A glutamate partway along a helix sat at the heart of this site, with acidic neighbours on one hand and a patch of leucines and valines on the other. It belonged to our target, a response regulator transcription factor from Burkholderiales, and the binder was a nanobody.

Here was the target: MTPVLHLVDDDLGFRRALARLLRALGHTVQEYGSAQEFLAVPSPAAGCLLLDVHMPGLSGLDLQARLAPHADSLPVIFITGQGDIPMSVRAIRAGAEDFLTKPVGRVVLVEAIERALARAERARATQERQAARAQLLARLSAREHEVALLLARGWLNKQVAAALGTTERTVKAHRSRIMEKLAIRSAVELARLLDQA

And here was the starting nanobody, numbered sequentially along its chain: QLQLVESGGGLVQPGGSLRLSCEASGFTFSDLNMGWYRQAPGKQRELVAFIYRNGNALYADSVKGRFTISRDNAKNTVYLQMNSLRPEDTAIYYCAARNYSDGDYSRYWGKGTPVTVSS

This is the structural model for those sequences.
Amino acid sequence: MTPVLHLVDDDLGFRRALARLLRALGHTVQEYGSAQEFLAVPSPAAGCLLLDVHMPGLSGLDLQARLAPHADSLPVIFITGQGDIPMSVRAIRAGAEDFLTKPVGRVVLVEAIERALARAERARATQERQAARAQLLARLSAREHEVALLLARGWLNKQVAAALGTTERTVKAHRSRIMEKLAIRSAVELARLLDQA
Amino acid sequence: QLQLVESGGGLVQPGGSLRLSCEASGFTFSDLNMGWYRQAPGKQRELVAFIYRNGNALYADSVKGRFTISRDNAKNTVYLQMNSLRPEDTAIYYCAARNYSDGDYSRYWGKGTPVTVSS
């Protein structure tokens, strides 16, 4: 999937000019005239957000705050005609990738976009690993999951059996089934799988 | 196996020229956006020149008129022609690539090639 630059700016003249430049350079761009227009999209395409600060209604900083849970998966670059040092510090501390003042140099903008896209890709890769891990772990029964957590701590079969009120033979059977379902061969692999966030 | 290999760095006197090459293997080269970056000792890595898959090129102000980025899709190679070199151009130069057409748009880096400009 080609990443999308989501350009949010209420200044039609500036927004159209910037979108034209970015498209001519080879980027895919979606334009929005307001923060509300952007928020109306239920699942924006992967990429990054190019965002003006001063807009009617919801400001760019208001939009950033609403998107805070997704700061790594949809990074924000502010592009604004008015900005001061305290504002830029707040934006960066809140997770913005960069804060750029108009007029924006082309190389500065391209490097900021490249950093944002790299950050979004790392977040996507992490989420994909977490989703794959969740799908593997979902193959386990509730009891198998309890056994797996204790085995991952390095507990012996008899310790697991005692903790769960069952027999070593039953734990050994669960262990075999867990290893088969997760396609792993050792408790070390199991611990690594369960330890990943 | 995805790989970027830089070459062409070395020691050169001020006013001299070097041509850096970066050969990409394991990619669909025509889909790559590519850049040359540099990092001087004690400084952050900076973008020097960037070339999109459609051939559009951009340059940092510090190198405009002296450096030219180009690509040869037949050889899977991007070049940086560096003319009128100055001591402040001394750095390790890195090639970078990104495939925007693939489901994996990670940025890939070469190992770097050192360039020293000294009197």

Every structure and effect came from comparing computer predictions, and none was measured.

That glutamate was the target's E114. At the start, the nanobody's CDR3 lay along its helix, while CDR2 covered the target's L25 and V110.

In the first step, F to M at position 50 with N to D at position 54, predicted binding suffered badly. In CDR2, F50 had rested on the target's V110 and E114, and N54 had hydrogen-bonded to the backbone of its A24. The variant found no reliable pose, perhaps through losing the flat ring, the amide donor, or both.

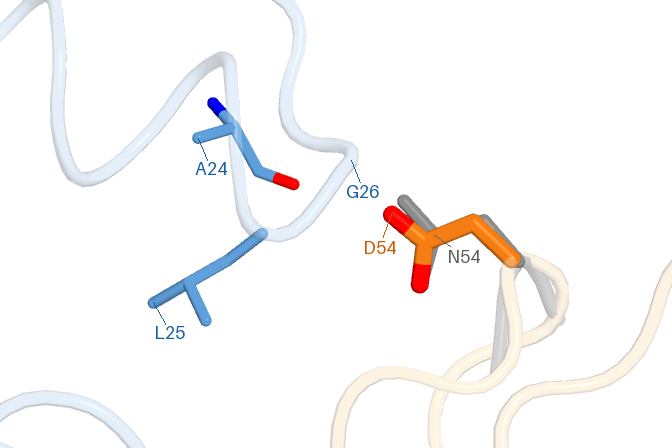
N to D at position 54, overlaid on the parent's pose near target A24 and L25, with the old side chain gray, the new one orange and the target blue. The close-ups each come from a single predicted structure, whose polar contacts are dashed; the discussion ignores those that don't recur across predictions.

What happened with L to F at position 58, Y to R at position 100 and S to A at position 106 was that modelled binding went far down. The old residues had touched, respectively, the target's L25, R106 and V110; its P3, E114 and L117; and its E121. With no dependable complex, the blame could not be divided.

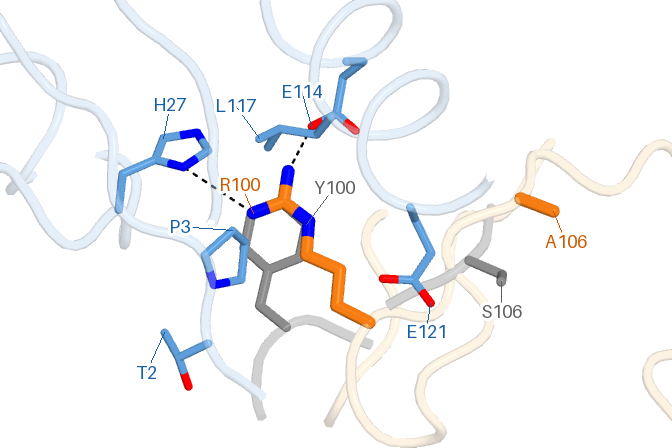
Y to R at position 100 and S to A at position 106, with target E114, L117 and E121.

The variant with D to R at position 104 behaved as an improved binder in the prediction. This CDR3 aspartate had sat near the target's E121, negative against negative. Arginine made a salt bridge to the target's E128, so the swap plausibly traded repulsion for attraction. This became the parent sequence, on which the next step was built.

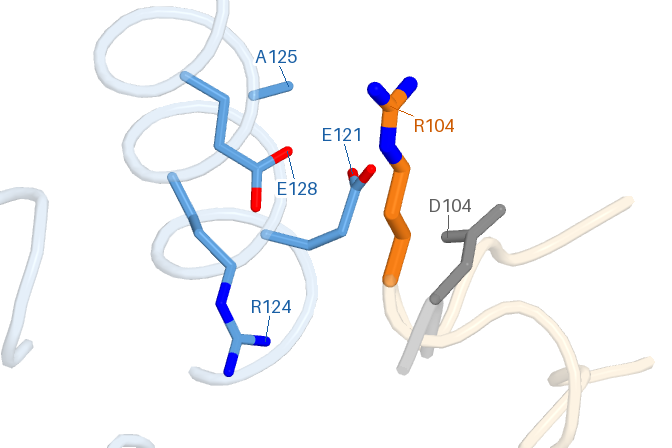
D to R at position 104, with target E121, R124 and E128.

Next came R to T at position 53, Y to W at position 100 and Y to T at position 105; binding dropped steeply, per the model. The binder's R53 had held no steady contact, Y100 had grazed the target's P3, H27 and L117, and Y105 had lain against its M1, T2 and P3. Removing that last ring may have mattered, but no trustworthy pose emerged to check.

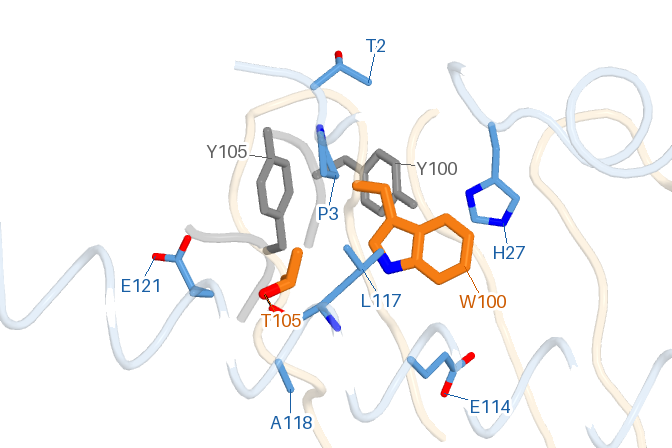
Y to W at position 100 and Y to T at position 105, with target T2, P3 and L117.

As for R to K at position 104 with R to T at position 107, computed binding suffered heavily. The arginines had formed salt bridges with the target's E128 and E111, respectively. Lysine kept the charge with less reach, and threonine gave it up altogether; either could explain why the variant never settled on the target.

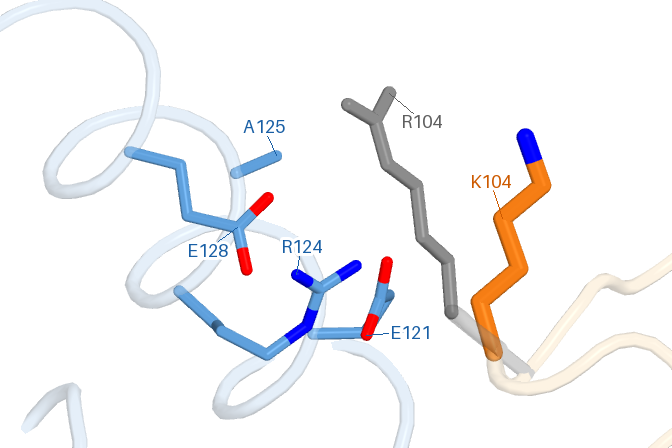
R to K at position 104, beside target E121 and E128.

With N to M at position 56 and R to F at position 104, expected binding went sharply down. The binder's N56 had hydrogen-bonded to the target's A24 backbone and leaned on its L25. Neither greasy replacement could reproduce the old polar contact, including the bridge to target E128, and no credible complex formed.

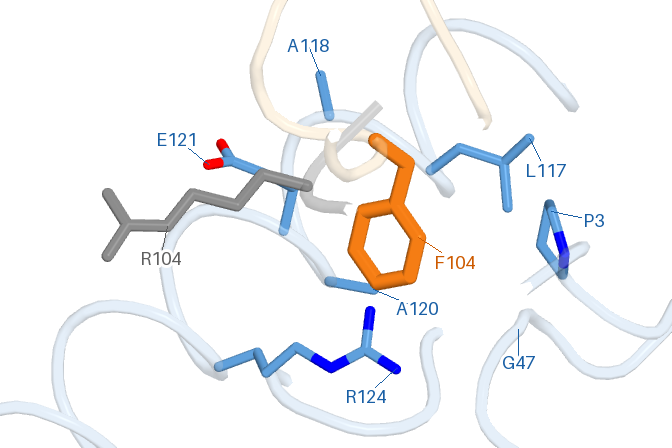
R to F at position 104, overlaid on the parent's pose near target L117, E121 and R124.

The variant with only R to S at position 104 was predicted to be a severely compromised binder. Serine was presumably too short and too neutral to replace the bridge to target E128, and the pose became uncertain. Yet the starting design had docked with aspartate here, so the lost bridge did not explain the whole fall.

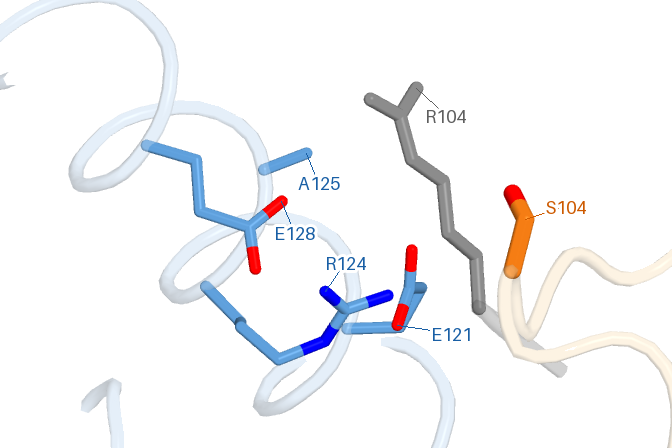
R to S at position 104, near target R124, A125 and E128.

Then came L to R at position 58; modelled binding plunged. Leucine had nestled against the target's R106 and V110. Arginine would have brought a positive charge beside another, on a greasy surface, a likely reason that no clear pose survived.

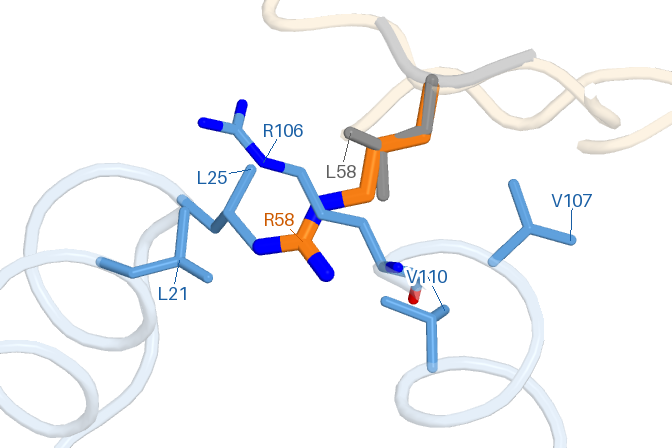
L to R at position 58, overlaid on the parent's pose with target R106, V107 and V110.

On the matter of F to H at position 50 and Y to M at position 100, predicted binding suffered greatly. A smaller, more polar ring probably suited the target's V110 poorly, while methionine replaced a tyrosine that had brushed its P3, H27 and L117. The variant could not be placed reliably, and the two effects stayed entangled.

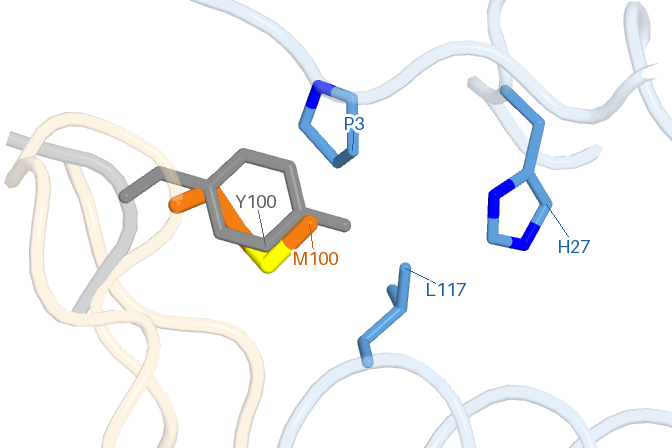
Y to M at position 100, overlaid on the parent's pose with target P3, H27 and L117.

What happened with D to E at position 31 and R to T at position 104 was that computed binding fell a long way. The binder's D31, in CDR1, had made no lasting contact, so suspicion for the unresolved pose fell mainly on losing the arginine that paired with target E128.

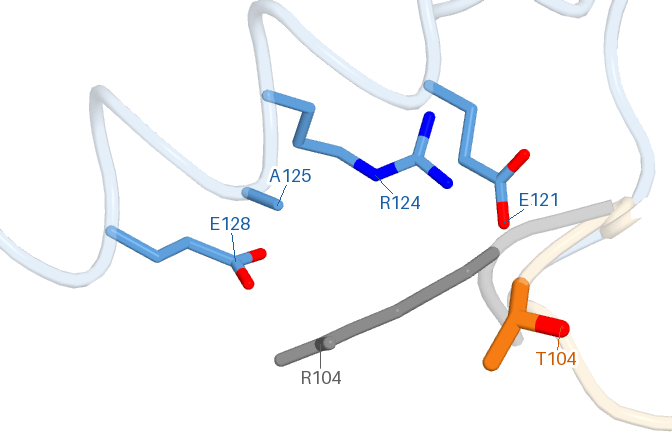
R to T at position 104, with target E121, R124 and E128.

The variant with L to V at position 58 and D to S at position 102 behaved as a much improved binder in the model. Valine kept the target's R106 and V110 and added its V107. Serine just brushed the target's M1, where aspartate had held nothing steadily. Elsewhere, the binder's Y100 gained a hydrogen bond to the target's G26 backbone, and R98 lost one to the backbone of target E114. Snugger packing or less negative charge near an acidic surface may have helped, and both swaps entered the parent sequence.

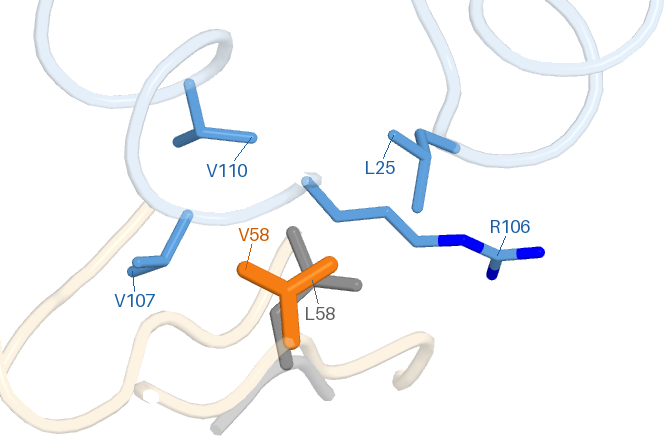
L to V at position 58, among target R106, V107 and V110.

The next step tried F to R at position 50, N to W at position 56 and S to V at position 102; predicted binding dropped drastically. A charge replaced the ring on target V110, a bulky ring replaced the amide at target A24, and valine took over the spot by target M1. No convincing pose remained, possibly from buried charge or crowding.

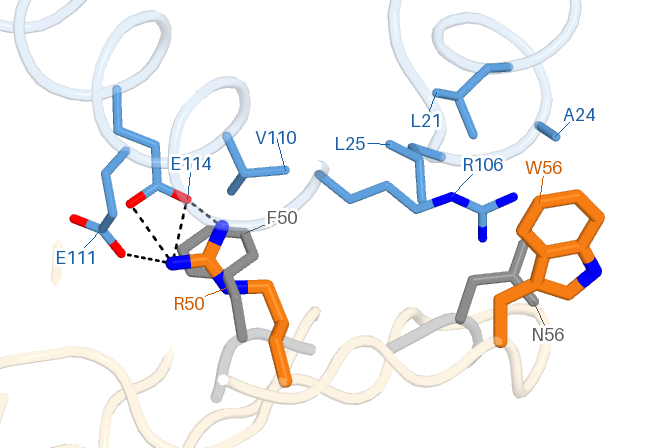
N to W at position 56 and F to R at position 50, with target A24, L25, V110 and E114.

As for Y to F at position 100, modelled binding suffered. Tyrosine had lain against the target's T2 and G26, hydrogen-bonding to the latter's backbone, whereas phenylalanine kept only T2. Since the two differed by a single hydroxyl, that group seemed to help anchor the ring.

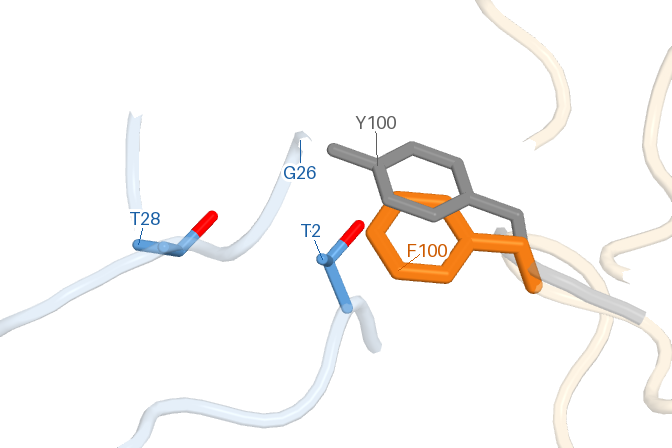
Y to F at position 100, with target T2, G26 and T28.

With Y to M at position 52 and S to D at position 102, expected binding went far down. The binder's Y52 had covered the target's L25, H27 and V110 and hydrogen-bonded to that histidine, a double job ill suited to methionine. The returning negative charge may also have hurt, but there was no firm pose to inspect.

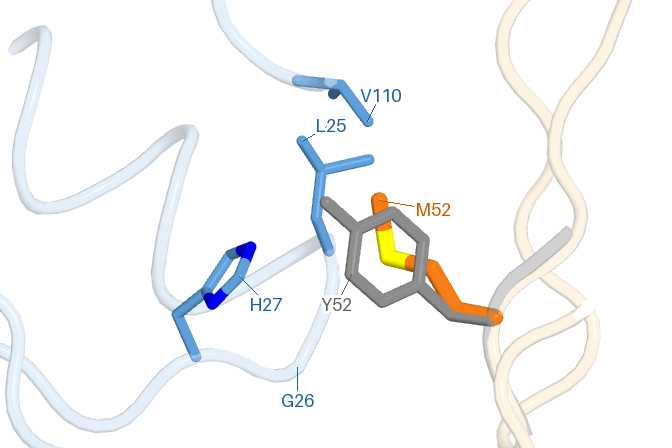
Y to M at position 52, overlaid on the parent's pose with target L25, H27 and V110.

The variant with N to A at position 56, V to L at position 58 and R to S at position 98 was computed to be an improved binder. Alanine gave up the bond to target A24 and only grazed L25, leucine let go of target V107, and serine replaced a salt bridge to target E114 with a hydrogen bond. The binder's Y37 also lost its hold on target E111, and N54 a bond to the backbone of target L25. But the binder's Y100 now lay against the target's H27 and L117 and hydrogen-bonded to E114. Perhaps the smaller serine made room for it, though no swap was tested alone.

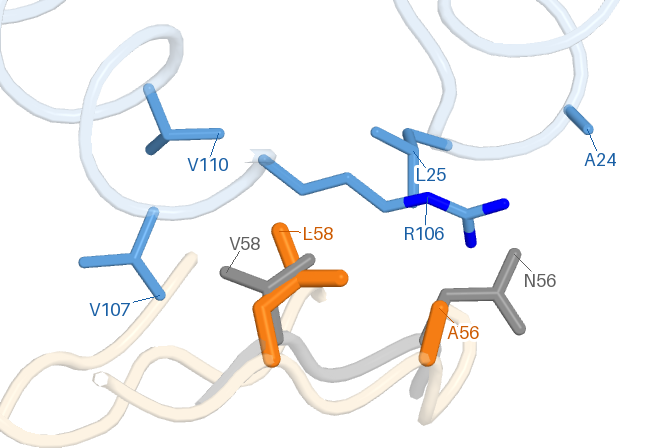
V to L at position 58 and N to A at position 56, with target A24, L25, R106 and V110.

All three swaps were kept, giving the best design overall. It differed from the start by A56, S98, S102 and R104, and was predicted to bind far better.

Its sequence was: QLQLVESGGGLVQPGGSLRLSCEASGFTFSDLNMGWYRQAPGKQRELVAFIYRNGAALYADSVKGRFTISRDNAKNTVYLQMNSLRPEDTAIYYCAASNYSSGRYSRYWGKGTPVTVSS

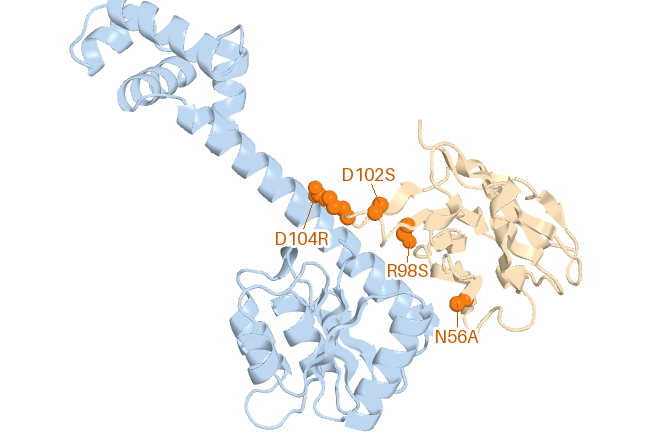
The whole final complex, with the target pale blue, the binder pale orange and side chains that differ from the start as orange spheres.

So what did this target want? Over its L25 and V110 patch, the predictions favored aromatic rings at binder positions 50 and 52 and leucine or valine at 58, with N54 reaching the target's backbone. Along its acidic helix, they favored arginine at binder position 104 and tyrosine, hydroxyl included, at 100, both supported by single swaps. In the best design, the binder's S98, Y100 and Y105 all hydrogen-bonded to that central glutamate, and small neutral residues served at 56 and 102. The things to avoid, by these predictions, were charge on the greasy patch, the loss of those aromatic rings, and an acidic or short side chain facing the target's E121 and E128.